# Designing a minibinder against FliW

The target is flagellar assembly factor FliW from a candidate division Zixibacteria bacterium.

Target sequence: MKIATFRFGELEIPEENVIEFPKGLIGFEQFKQFVLLERRDSEPFRWLQSLEDPDLAFVVVNPVIFFKYYKIEVHYKELEDIQVSTLDRTQIFTVITIPDDISRMSANLLGPLVINLDNNCGKQIVLSNSTYTTRHYLLDELNKGARELAGKHSLAVQI

Starting binder: PPRFLTMEELQELLENADDPEAFRELMRHLRQSMRSLRRIARDGPPDGDVVVATNPNFIYLPRQ

All structures and binding changes described here come from computational prediction, and none has been tested in a laboratory.

## The second helix and the loop after it

What happens when the binder's Arg42, in its second helix, changes to His? Predicted binding is unchanged, so the starting design remains the parent. Arg42 only grazes target Asp100, whereas histidine rests against it and hydrogen bonds to the backbone of target Ile98 and Pro99. These added contacts bring no evident benefit.

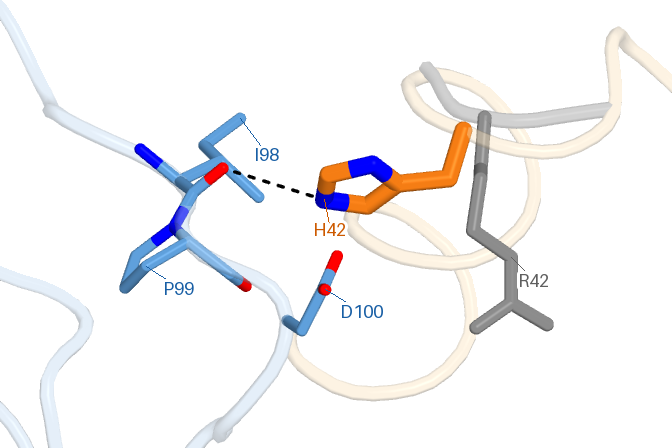
Arg42 to His near target Ile98, Pro99 and Asp100, with the old side chain gray, the new one orange and target residues blue. The close-ups each come from a single predicted structure, whose polar contacts are dashed; a bond that most other predictions lack is treated as absent in the text.

What about Ser36 to Thr, in the same helix? This variant scores level with the parent and is set aside. Threonine keeps serine's hydrogen bond to the backbone of target Asp41 and adds packing against Asp41 and Ser42. Binder Phe4 and Ala41 lose backbone hydrogen bonds, which may offset the gain.

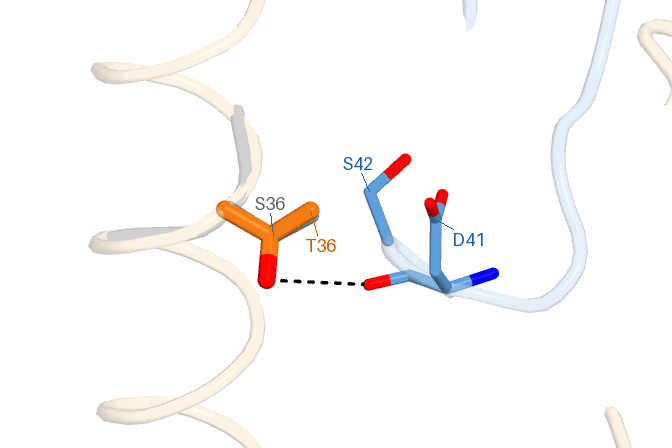
Ser36 to Thr beside target Asp41 and Ser42.

How does Gly48 to Glu fare in the following loop? It is computed to be neutral, and the parent stays. Glycine's backbone hydrogen bond to target Arg39 disappears, and glutamate finds no lasting partner, which suggests that the bond is dispensable.

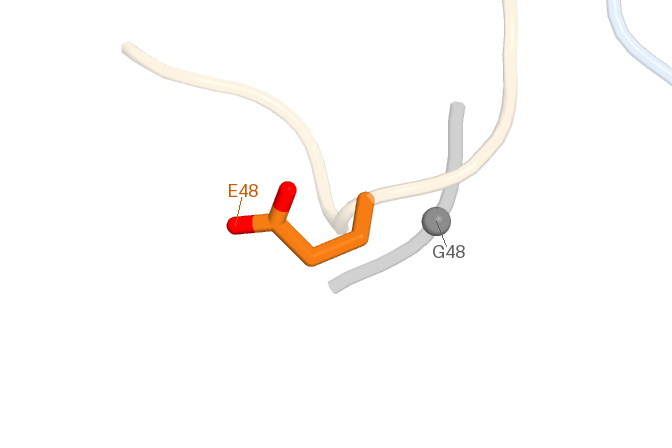
Gly48 to Glu, with the old binder laid onto the new pose and no target residue close enough to draw.

What follows from Arg31 to Phe in the second helix, together with Tyr60 to Asn in the binder's tail? The variant is expected to bind much like the parent, and neither replacement is kept. Phenylalanine gives up arginine's hydrogen bond to target Asn143, stays against Leu139 and reaches Ile102, perhaps an even trade of polar for nonpolar contact. Position 60 loses only a glancing contact with target Asn62 and Val64.

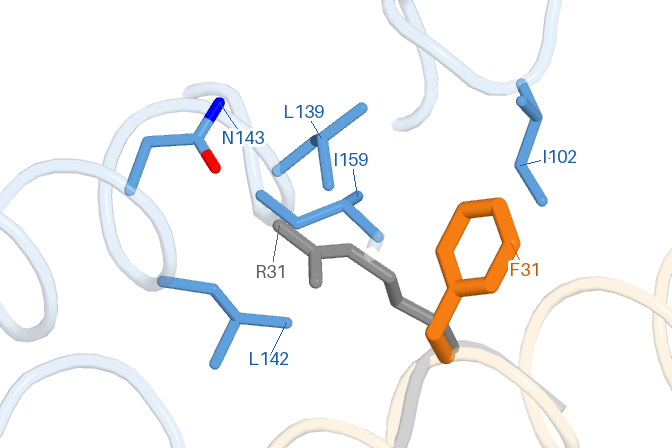
Arg31 to Phe among target Ile102, Leu139, Leu142 and Asn143.

## Helix contacts and the flanking loops

What is the effect of Ser33 to Arg in the second helix and Ala53 to Ile in the tail? The variant is predicted to bind more weakly and is dropped. Arginine retains serine's hydrogen bond to the backbone of target Glu43 but loses contact with Phe45. Ala53 pairs its backbone with that of target Leu36, in a strand. Isoleucine loses this pairing and lies against target Ile13, Asn17 and Leu37 as the binder's pose shifts. Either site may be short of room.

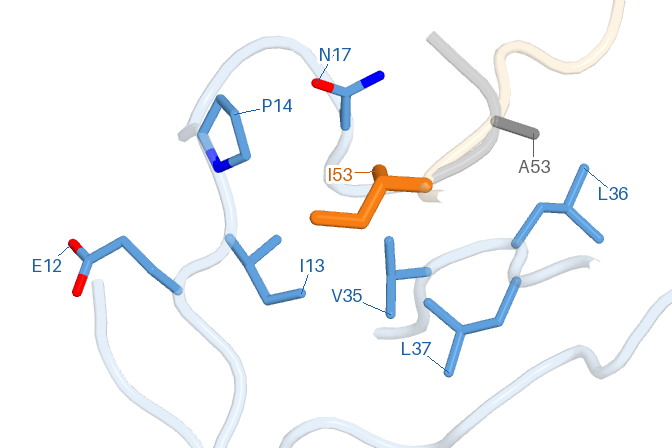
Ala53 to Ile near target Ile13, Asn17, Leu36 and Leu37.

And Met7 to Glu in the first helix, combined with Ser33 to Asn? Predicted binding is reduced, so the parent stands. Glutamate still touches target Pro44 and gains a salt bridge with Arg46. Asparagine keeps the hydrogen bond to target Glu43 but leaves Phe45 for Asp41. Losing that aromatic neighbor may matter, as may placing a charge beside nonpolar Pro44, but the two effects cannot be separated.

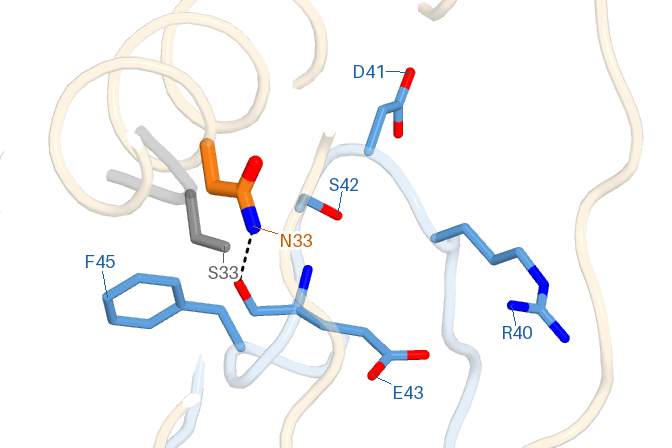
Ser33 to Asn near target Asp41, Ser42, Glu43 and Phe45.

What does Val50 to Phe do in the loop after the second helix? Predicted binding holds steady, and valine is retained. Both side chains lie against target Phe8, Leu37 and Arg39, but the ring loses valine's contact with Leu11. This largely nonpolar patch seems to accept extra bulk without rewarding it.

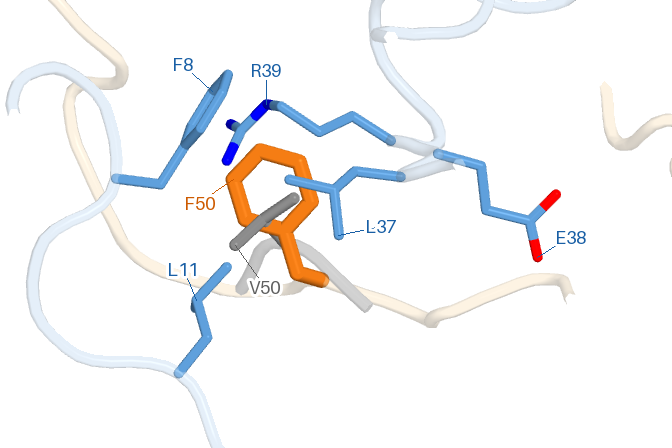
Val50 to Phe beside target Phe8, Leu11, Leu37 and Arg39.

How do the loop replacements Phe4 to Tyr and Pro46 to Ser compare with the parent? They score about the same and are not adopted. Tyrosine reproduces phenylalanine's contacts with target Arg40 and Asp41. Serine, which unlike proline has a backbone NH and a hydroxyl, hydrogen bonds to target Arg7 and Arg39. Such bonds may add little because they compete with water.

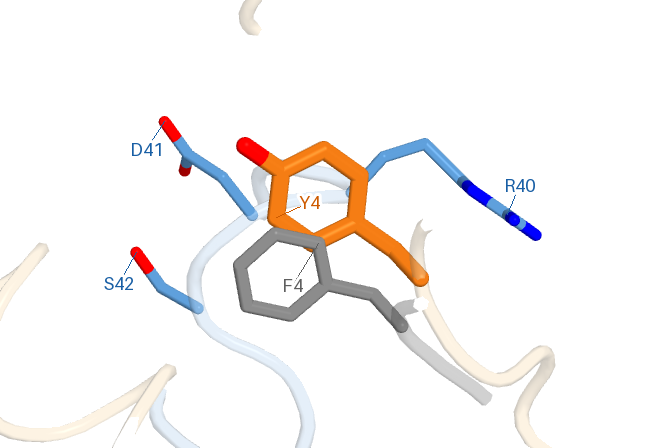
Phe4 to Tyr near target Arg40, Asp41 and Ser42.

## The face of the second helix and its surroundings

What does Met27 to Arg do in the second helix? The variant is predicted to bind more tightly and becomes the parent. Methionine lies against Leu142 and Ala146 on a target helix. Arginine leaves Ala146, keeps Leu142 and hydrogen bonds to Asn143, taking over that role from binder Arg31. Its long nonpolar stem and polar tip plausibly suit this pair of neighbors.

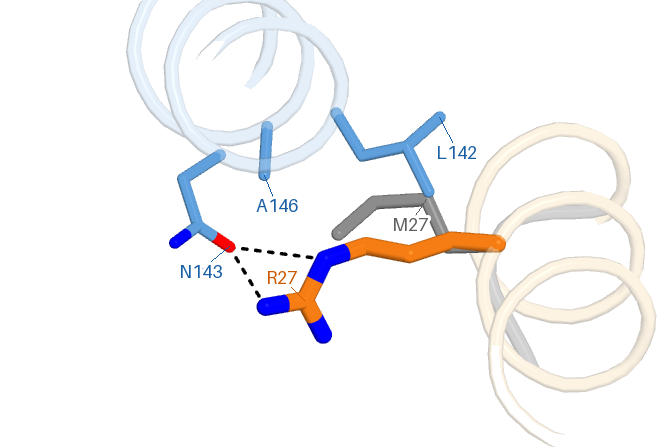
Met27 to Arg beside target Leu142, Asn143 and Ala146.

How do Thr6 to Gly, just before the first helix, and Ser33 to Asp fare? They are computed to be unfavorable and are discarded. Position 6 hardly meets the target in either form. Aspartate still touches target Phe45 but loses the hydrogen bond to the Glu43 backbone, and binder His29 loses its own. A negative charge near target Asp41 and Glu43 is a plausible cause, though glycine could also loosen the start of the helix.

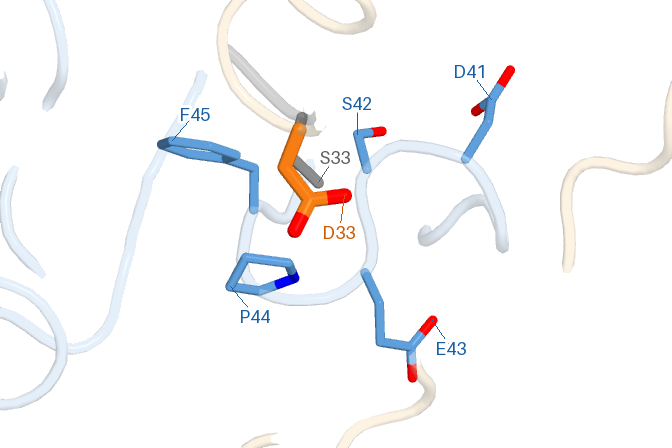
Ser33 to Asp among target Asp41, Ser42, Glu43, Pro44 and Phe45.

What about Gly48 to Ala? Predicted binding is unchanged, and glycine stays. Alanine loses the backbone hydrogen bond to target Arg39 and merely brushes that residue. As with glutamate here, the loss carries no apparent cost.

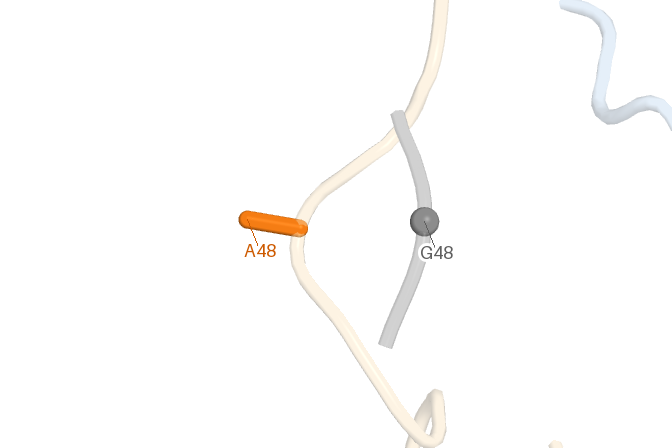
Gly48 to Ala, with the old binder laid onto the new pose and no target residue near enough to show.

What comes of combining Thr6 to Met, Ala53 to Leu, Pro56 to Met and Gln64 to Glu? This variant is expected to be a weaker binder and is not kept. Met6 settles against target Arg40, Met56 extends proline's contact with target Leu117 to Leu36 and Ile115, and position 64 remains unengaged. Leu53 loses the backbone pairing with target Leu36 and lies against Pro14 instead. The parallel with isoleucine suggests that bulk here disrupts the pairing, although neither replacement is tested alone.

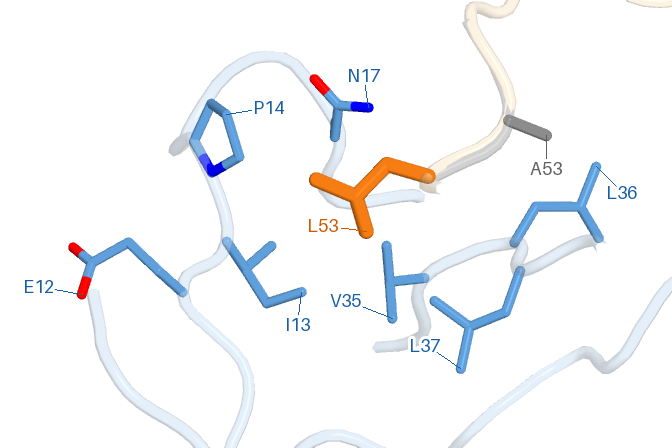
Ala53 to Leu near target Pro14, Leu36 and Leu37.

What happens with Leu30 to Phe, in the middle of the second helix? It is computed to be neutral, so leucine remains. Both residues sit among target Pro44, Ile65, Phe66 and Leu142. Binder Met34 loses contact with target Phe66 and Ile102, so the ring may simply redistribute the packing.

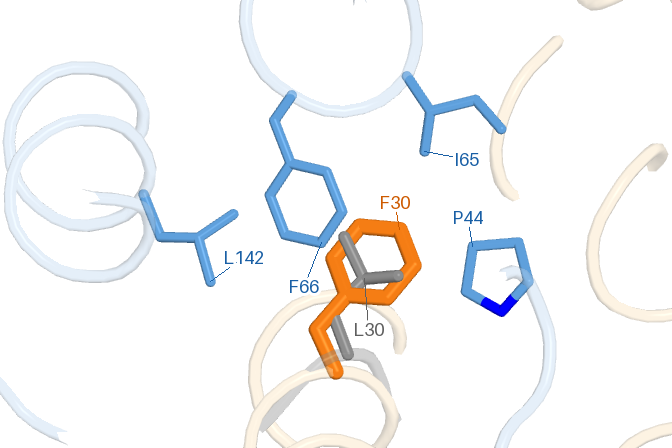
Leu30 to Phe among target Pro44, Ile65, Phe66 and Leu142.

What is the result of Leu5 to Tyr, Arg27 to Asn, Met34 to Tyr and Tyr60 to Ser? The variant is predicted to bind far more weakly, and the parent is retained. Met34 nestles among target Phe45, Phe66, Ile102, Met105, Leu138 and Leu139. Tyrosine leaves most of that pocket and hydrogen bonds to the target backbone at Pro99, Asp101 and Ile102, and the pose shifts. The short Asn27 loses the bond to target Asn143, while positions 5 and 60 have little contact before or after. The vacated pocket and lost bond are the likeliest causes.

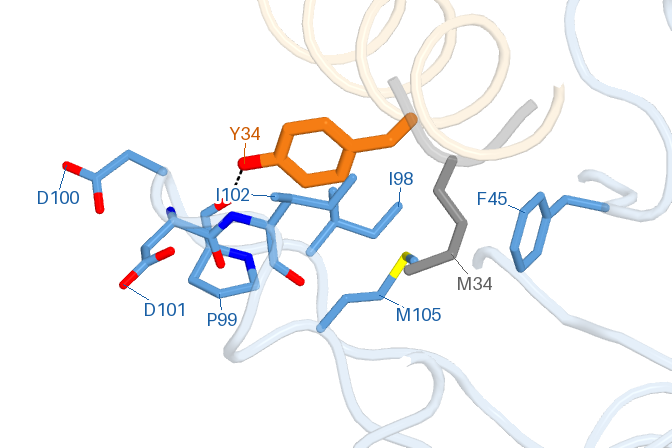
Met34 to Tyr near target Phe45, Pro99, Asp101, Ile102 and Met105.

## The second helix and the tail

How do Arg31 to Ile and Val51 to Arg fare together? Predicted binding is improved, and this variant becomes the parent. Isoleucine keeps the contact with target Leu139, a nonpolar partner that may suit it better than arginine. Arg51 preserves the backbone pairing with target Glu38 but loses valine's packing there. Opposite charges could help, yet no salt bridge appears in this variant, and the contacts do not clearly explain the gain.

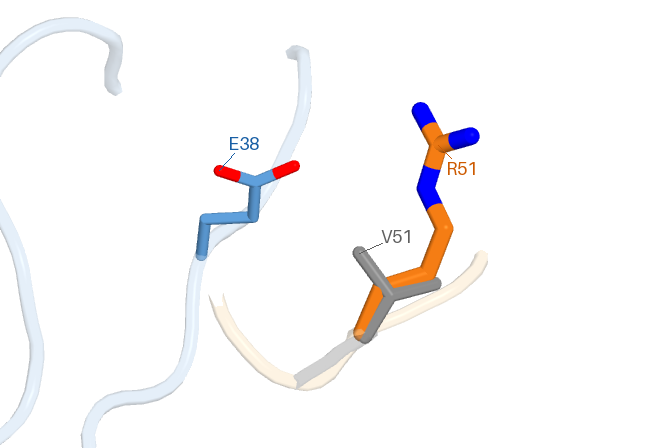
Val51 to Arg beside target Glu38.

What do Leu10 to Ile, Ser33 to Ala, Asn55 to Leu and Phe58 to Lys do? The variant scores above the parent, and all its replacements are carried forward. Ile10 keeps leucine's contacts with target Glu43 and Pro44. Ala33 gives up the hydrogen bond to target Glu43 but stays against Ser42 and Phe45, while position 58 remains peripheral. Asn55 has no stable partner, whereas leucine lies against target Leu36, Gln91, Phe93, Ile115 and Leu117. Covering this mostly nonpolar patch is the likeliest source of the gain, though it is not tested separately.

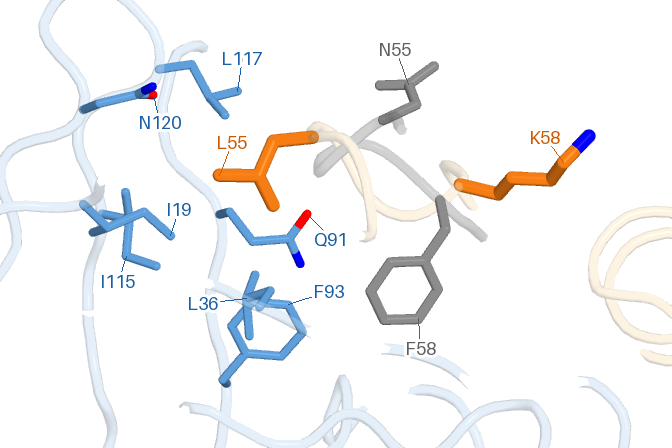
Asn55 to Leu and Phe58 to Lys, with target Leu36, Gln91, Phe93, Ile115 and Leu117.

## What FliW wants from a binder

That last variant is the best overall and is expected to be a far stronger binder than the starting design. In its confidently predicted interface, binder Arg51 does form a salt bridge with target Glu38.

Final binder: PPRFLTMEEIQELLENADDPEAFRELRRHLIQAMRSLRRIARDGPPDGDVRVATLPNKIYLPRQ

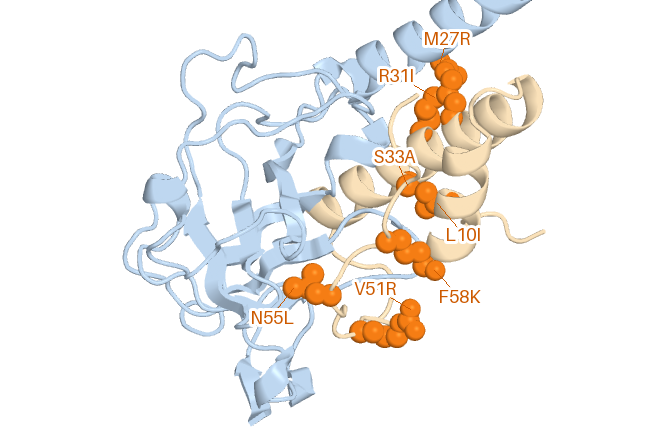
The final complex, with the target pale blue, the binder pale orange and side chains that differ from the start as orange spheres.

The predictions favor a nonpolar face on the binder's second helix. Leu30 and Met34 meet the surface around target Phe66, Ile31 meets Leu139, and Leu37 meets Phe45 and Trp47. Arginine at binder position 27 is favored for reaching target Asn143, and position 33 appears to suit a small, uncharged residue.

Beyond the helix, the predictions favor a nonpolar residue at binder position 50, backbone pairing of Arg51 and Ala53 with target Glu38 and Leu36, and leucine at position 55 against target Phe93 and Ile115. Larger or charged residues at binder position 33, bulk at 53 and tyrosine at 34 all accompany weaker predicted binding, though always alongside other replacements. Extra hydrogen bonds at the edge of the interface, and larger rings where packing already exists, bring no predicted gain.